# Designing a minibinder against a Chitinophaga MmcQ-like protein

Target, an MmcQ-like protein from Chitinophaga: MFELIKEYCLSLPAVAVKEKRNGGLYFSVYDRLFCILYQDAPQQVAFKCTPEVFHFLISRPAIVPAPQLARYHWVQLERSDVFPFSDLAMQIHAAYDMERKAGEPQVNVIPVPRSAPAIYFPTR

Starting binder: MSFGTFPPETQRVMLRLSKLWYRRLRRALRDAPNGSEAERAEIRRDIRRARRAMRELRRALAA

A model of the two together, with the target as the first chain:
Amino acid sequence: MFELIKEYCLSLPAVAVKEKRNGGLYFSVYDRLFCILYQDAPQQVAFKCTPEVFHFLISRPAIVPAPQLARYHWVQLERSDVFPFSDLAMQIHAAYDMERKAGEPQVNVIPVPRSAPAIYFPTR
Amino acid sequence: MSFGTFPPETQRVMLRLSKLWYRRLRRALRDAPNGSEAERAEIRRDIRRARRAMRELRRALAA
């Protein structure tokens, strides 16, 4: 399970990974952290949630508020195999997508006024 | 949340890794015939979920 989730995290567009002294792999997109994989046994997994998903997940066995990150609605799985692979991959993608959207660089777009001629670039 | 909301490249990675996980679960069930009934039941449940996820990913990629 753990190695498959690691491979999945590495496959995400624009992802960066840093290994910290605690043995954790810290995954970010646009410098925004979304997932932590702890390599040492029991190989725990932490990821960011919406508030609604956070409260639902921490009510379940083997899922706790992530230490020091619970105020940001992070959960920590006590084992990497708490979920089936596809369910865990979906949760991690939701975390990634949330942080990607929040950190995505703004494209310089010149607003086209409704009364102005659309003469120098496509409105699409 | 459905798999169809993810980019096609992400769906392909999820499908490939779901197949590897499914094969690992099938091997675990085959290689532990005398495992506890609760343990074997969990593996069978996870096999069913993996098969369902693979079917859904194939449908999403075919759309």
């Amino acid at each position: 399970m753990f190695e498959l989730i690691k491979e999945y995290c590495l496959s995400l567009p624009a992802v960066a990974v840093k290994e910290k002294r605690n043995g954790g792999l810290y995954f970010s997109v646009y410098d925004r952290l979304f997932c932590i994989l702890y390599q040492d046994a029991p190989q725990q997994v932490a990821f960011k949630c919406t508030p609604e998903v956070f409260h639902f997940l921490i009510s379940r066995p083997a899922i706790v508020p992530a230490p020091q990150l619970a105020r940001y609605h992070w959960v920590q799985l006590e084992r990497s195999d708490v979920f089936p692979f596809s369910d865990l991959a979906m949760q991690i993608h939701a975390a990634y997508d949330m942080e990607r959207k929040a950190g995505e660089p703004q494209v310089n777009v010149i607003p086209v006024p409704r009364s102005a001629p659309a003469i120098y670039f496509p409105t699409r | 949340m459905s798999f169809g909301t993810f980019p096609p490249e992400t769906q392909r990675v999820m499908l490939r890794l779901s197949k590897l996980w499914y094969r690992r679960l099938r091997r675990a069930l085959r290689d532990a015939p005398n495992g506890s009934e609760a343990e074997r039941a969990e593996i069978r449940r996870d096999i069913r979920r993996a098969r369902r996820a693979m079917r859904e990913l194939r449908r999403a990629l075919a759309a």

All structures and binding outcomes here are computed predictions, with no affinity measurements behind them.

## The binder's N-terminal loop and first helix

Step 1. Following p.Phe6Gln, the binder–target complex shows greatly impaired predicted binding. In the binder's N-terminal loop, Phe6 rests against target Met90 and His93. With glutamine, the binder has no reliable placement, probably because a polar amide is a poor cover for that patch. The starting sequence remains the working design.

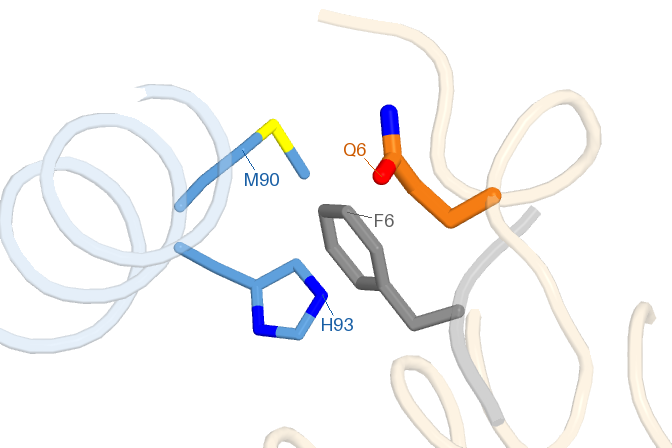
The p.Phe6Gln change near target Met90 and His93, with the old side chain gray, the new one orange and target residues blue. The close-ups each come from a single predicted structure, whose polar contacts are dashed; the description keeps to bonds found in a majority of the models.

Step 2. Binding after p.Ser2Ile, p.Phe3Val, p.Arg16Gln and p.Leu17Ser together is predicted to be much weaker. In the loop, Ser2 grazes target Met90, and Phe3 lies against Ser86 and Met90. In the first helix, Arg16 forms a salt bridge with target Glu7, while Leu17 nestles against Glu7, Tyr8 and Phe85. The variant sheds charge and hydrophobic bulk at once and its position becomes uncertain, so no single change can be blamed. None is kept.

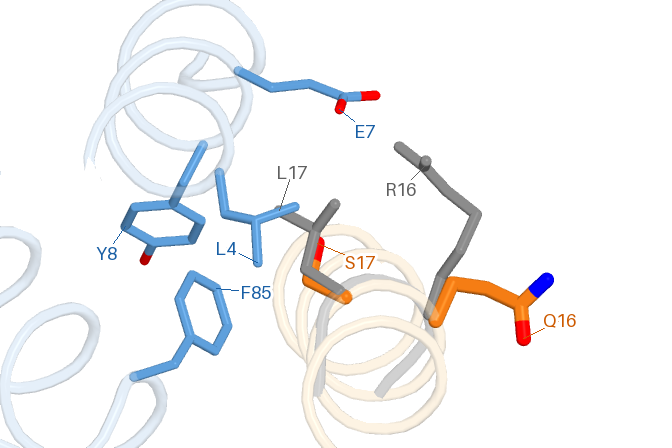
The p.Leu17Ser and p.Arg16Gln changes, overlaid on the earlier pose, with target Leu4, Glu7, Tyr8 and Phe85.

## Along both binder helices and the loop

Step 3. For the p.Asp46Glu variant, the predicted strength of binding shrinks sharply. Asp46, in the binder's second helix, only brushes target Pro84, and glutamate leaves no dependable pose. A longer acidic side chain may be unwelcome here, but so light a contact does not explain so large a loss. Aspartate stays.

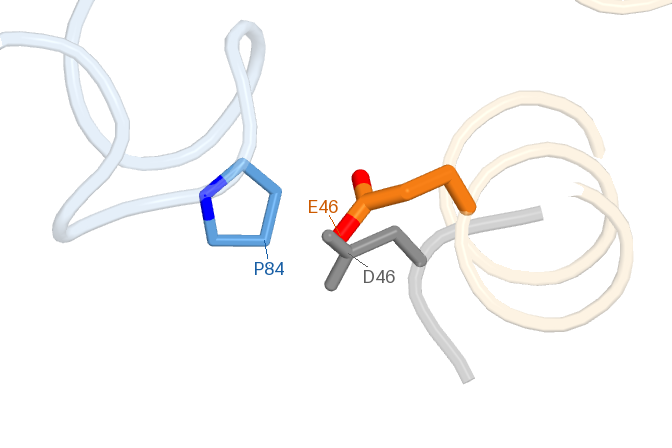
The p.Asp46Glu change beside target Pro84.

Step 4. Following p.Val13Trp, the modelled complex shows impaired binding. Val13 sits in the first helix against target Ser11. Tryptophan gives no trustworthy arrangement, perhaps because its indole is too large for a spot that valine fits. The change is dropped.

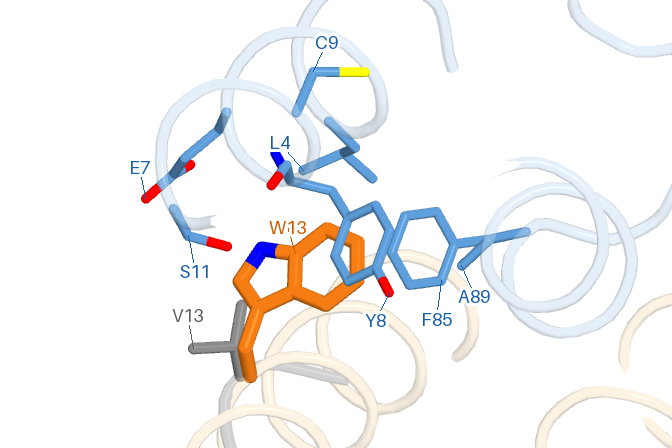
The p.Val13Trp change, overlaid on the earlier pose, with target Ser11 and neighbors including Glu7 and Tyr8.

Step 5. Binding after p.Ser2Gly, p.Phe6His, p.Ser18Thr and p.Arg49Gln is computed to be far weaker, with no clear pose. Originally, Ser2 skims target Met90, Phe6 covers Met90 and His93, Ser18 in the first helix skims Phe85 and Ser86, and Arg49 in the second pairs with Asp87. A more polar residue at binder position 6 echoes step 1, though this combination cannot establish the cause. The set is discarded.

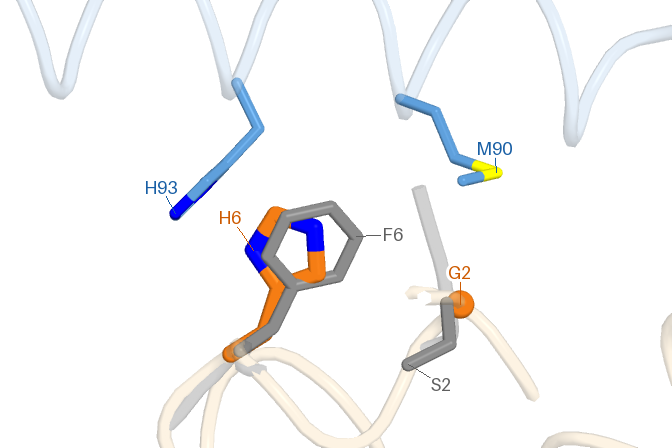
The p.Phe6His and p.Ser2Gly changes, overlaid on the earlier pose, with target Met90 and His93.

Step 6. For the p.Phe3Gln variant, the expected strength of binding falls steeply. The loop loses the ring that leans on target Ser86 and Met90, and the binder no longer settles convincingly. The target's methionine seems to need nonpolar cover from this position too, so Phe3 stays.

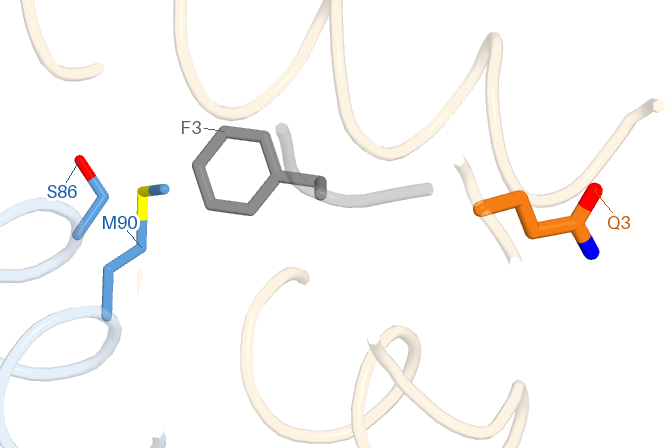
The p.Phe3Gln change, overlaid on the earlier pose, with target Ser86 and Met90.

Step 7. Following p.Leu20Phe, the complex shows poorer predicted binding. Leu20, in the first helix, meets target Leu4, whereas the phenylalanine variant cannot be placed with confidence. Both residues are hydrophobic, so the rigid ring's shape is the likelier problem. It is not adopted.

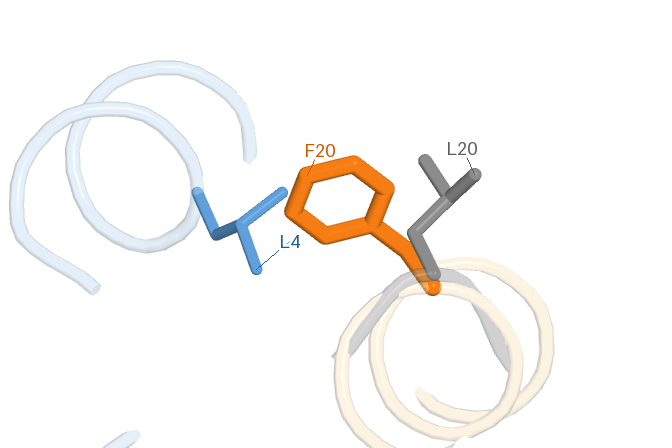
The p.Leu20Phe change, overlaid on the earlier pose, with target Leu4.

Step 8. Binding after p.Arg49Gln alone is predicted to be about the same. The salt bridge to target Asp87 disappears, and glutamine just reaches Pro84. That charge pair appears dispensable here, which suggests that its loss alone does not account for step 5. With nothing gained, Arg49 stays.

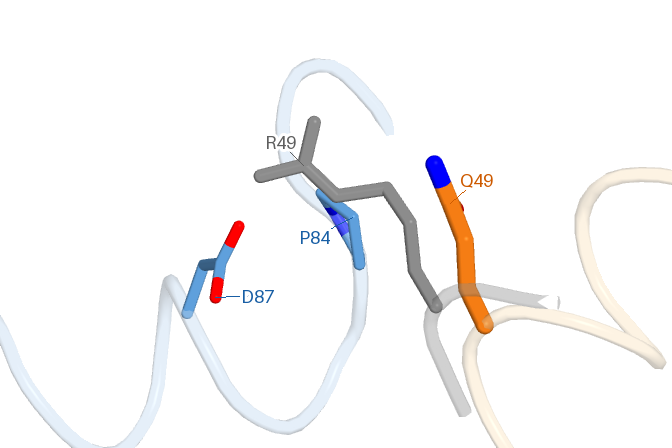
The p.Arg49Gln change with target Pro84 and Asp87.

Step 9. For the p.Ala53Tyr variant, the computed strength of binding shrinks. Ala53, in the second helix, lightly touches target Ser86. Tyrosine leaves the pose in doubt, possibly by crowding a gap suited to a methyl group. Alanine is retained.

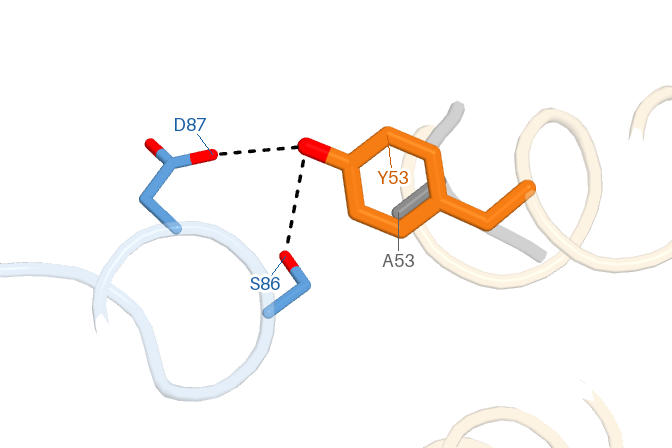
The p.Ala53Tyr change near target Ser86 and Asp87.

Step 10. Following p.Arg24Tyr, the modelled complex shows severely impaired binding and no credible pose. Arg24, in the first helix, makes only glancing contact with target Met1 and Leu4, which hardly explains the drop. Its flexibility or its positive charge near the target's acidic first helix may matter. The working design keeps arginine.

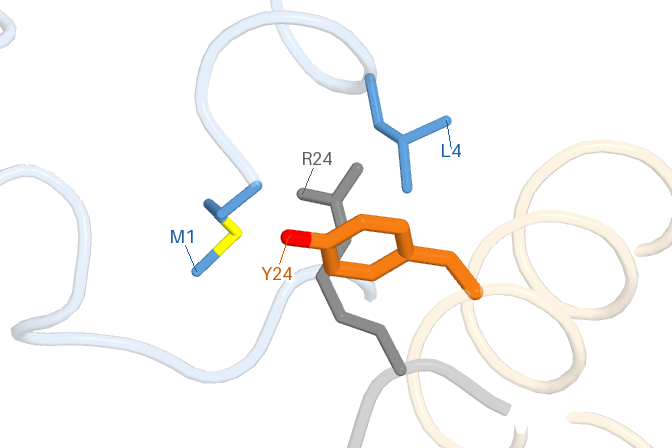
The p.Arg24Tyr change near target Met1 and Leu4.

## Around target Phe85 and Met90

Step 11. Binding after p.Pro7Ser, p.Met14His, p.Leu17Val and p.Trp21Ile is expected to be weaker. The loop's Pro7 grazes target His93. Along the first helix, Met14 contacts target Tyr8, Ala89 and Met90, Leu17 contacts Glu7, Tyr8 and Phe85, and Trp21 contacts Met1, Leu4 and Phe85. Smaller or more polar replacements plausibly loosen this stripe, but the pose is unresolved and their effects cannot be separated. None carries forward.

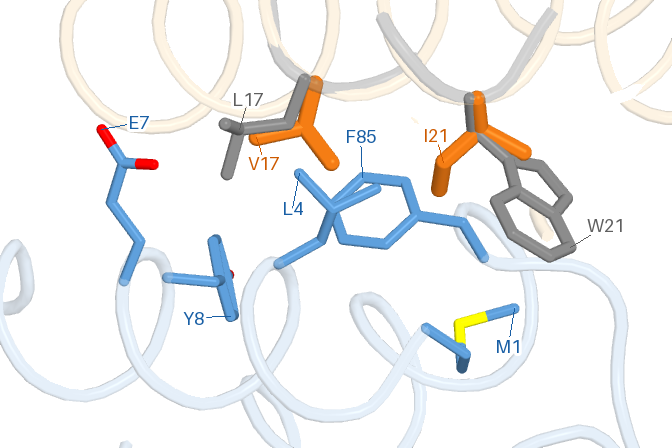
The p.Trp21Ile and p.Leu17Val changes, overlaid on the earlier pose, with target Met1, Leu4, Glu7, Tyr8 and Phe85.

Step 12. For the p.Phe6Leu variant, the predicted strength of binding grows greatly. Leucine lies against target Met90 and His93, just as phenylalanine does, so the contacts alone do not explain the gain. Taken with the glutamine and histidine variants, it suggests that this position needs a nonpolar side chain, and that a compact aliphatic one fits better than a ring. This becomes the working design.

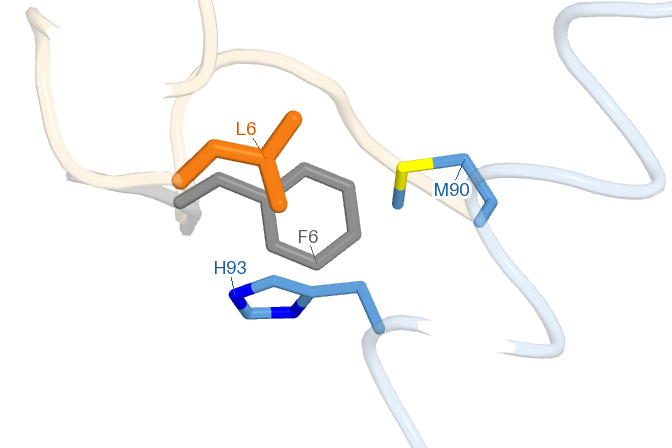
The p.Phe6Leu change with target Met90 and His93.

Step 13. Following p.Ser2Gly, p.Phe3His, p.Met14Phe and p.Leu17Tyr, the complex shows far poorer predicted binding, with no settled pose. Near target Met90, the loop loses Ser2's faint touch and trades Phe3 for a more polar ring. Aromatics also replace Met14 and Leu17, both of which adjoin target Tyr8. Lost hydrophobic cover and crowding could each contribute. The working design keeps only p.Phe6Leu.

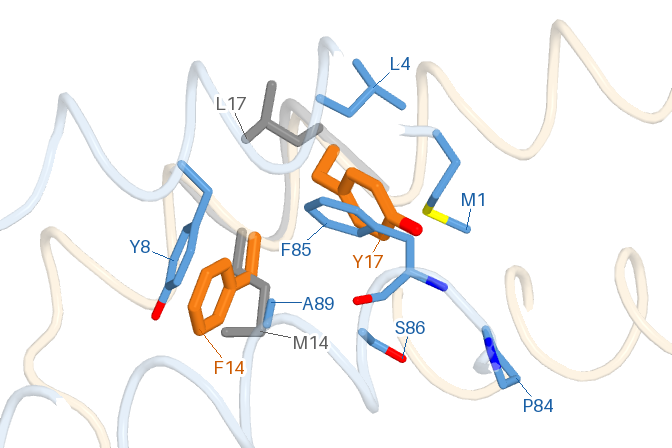
The p.Leu17Tyr and p.Met14Phe changes, overlaid on the earlier pose, with target residues including Leu4, Tyr8, Phe85 and Ala89.

## The rim near target Glu7 and Pro84

Step 14. Binding after p.Ser18Thr, p.Leu20Arg, p.Trp21His and p.Asp46His is predicted to be stronger. Thr18 brushes target Phe85 and Ser86 as serine did. Arg20 retains leucine's contact with target Leu4 and adds a salt bridge to Glu7, a natural combination for a long carbon chain with a charged tip. His21 keeps tryptophan's partners, target Met1, Leu4 and Phe85.

In the second helix, Asp46 has no steady contact in the working design, whereas His46 rests on target Pro84. The binder's Arg49 also lies more closely against target Asp87. The new contacts are plausible contributors, but no change is tested alone. All four are carried forward.

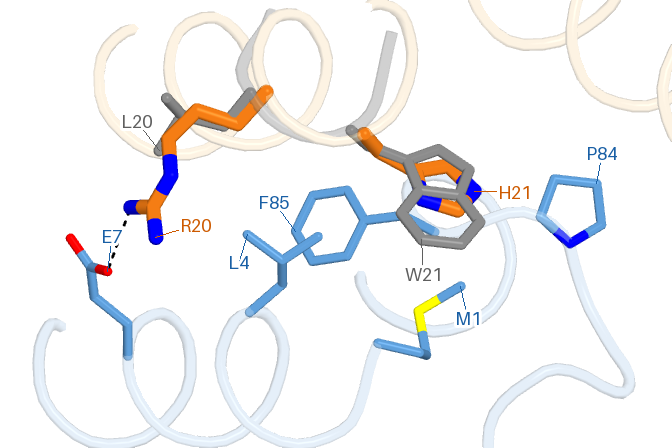
The p.Trp21His and p.Leu20Arg changes with target Met1, Leu4, Glu7, Pro84 and Phe85.

Step 15. For the p.Arg44Glu variant, the modelled strength of binding persists at about the same level. Neither side chain at this second-helix position makes lasting contact with the target, which probably explains why reversing the charge matters so little. Arg44 stays.

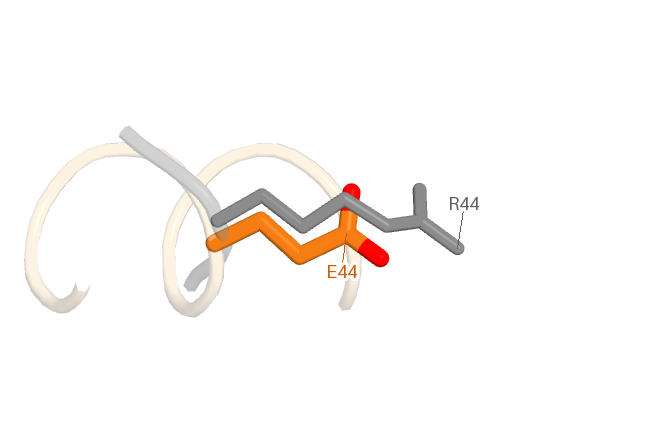
The p.Arg44Glu change, with no target residue close enough to be drawn.

Step 16. Following p.Ala50Thr, the complex shows improved predicted binding. Ala50, in the second helix, has no steady partner, while threonine just reaches target Pro84. The binder's Met14 also gains contact with target Phe85, and its His46 with target Phe83. The slightly larger side chain may help seat both helices, and it is kept.

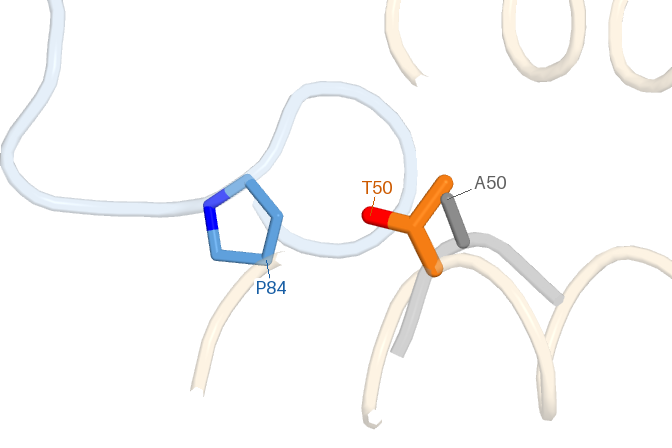
The p.Ala50Thr change beside target Pro84.

## What the target wants from a binder

The best design carries p.Phe6Leu, p.Ser18Thr, p.Leu20Arg, p.Trp21His, p.Asp46His and p.Ala50Thr. It has a confidently modelled interface and is predicted to bind far better than the start.

Final binder: MSFGTLPPETQRVMLRLTKRHYRRLRRALRDAPNGSEAERAEIRRHIRRTRRAMRELRRALAA

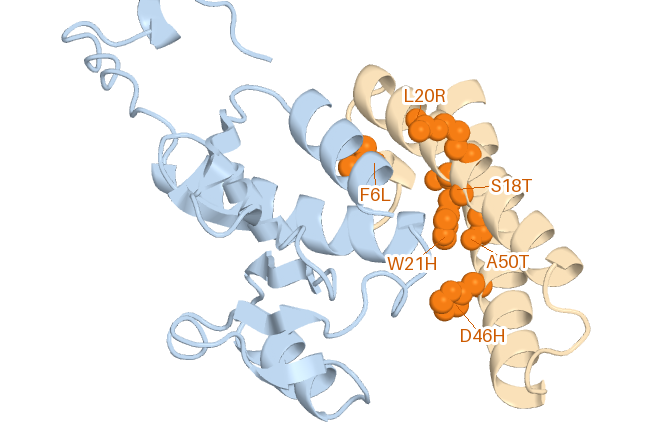
The final complex, with the target pale blue, the binder pale orange and side chains that differ from the start as orange spheres.

The predictions favor nonpolar cover for target Met90, supplied by binder Met1, Phe3 and Leu6. Along the first helix, they favor modest side chains at Thr10 and Val13, facing target Tyr8 and Ser11 respectively. Aliphatic Met14 and Leu17 both meet target Tyr8 and Phe85, though these positions were only varied in combination. Binder His21 covers target Met1 and Leu4 and hydrogen-bonds to the backbone of Phe85.

At the rim, the final model pairs binder Arg20 with target Glu7, Arg24 with Glu3, Glu42 with Arg79, and Arg49 with Asp87, although that last bridge seemed optional in the starting design. Binder His46 and Thr50 sit by target Pro84, where a neutral ring and a small branched side chain appear to fit.

The predictions argue against glutamine at binder positions 3 and 6, glutamate at 46, and the bulky aromatics tried at 13, 20, 24 and 53.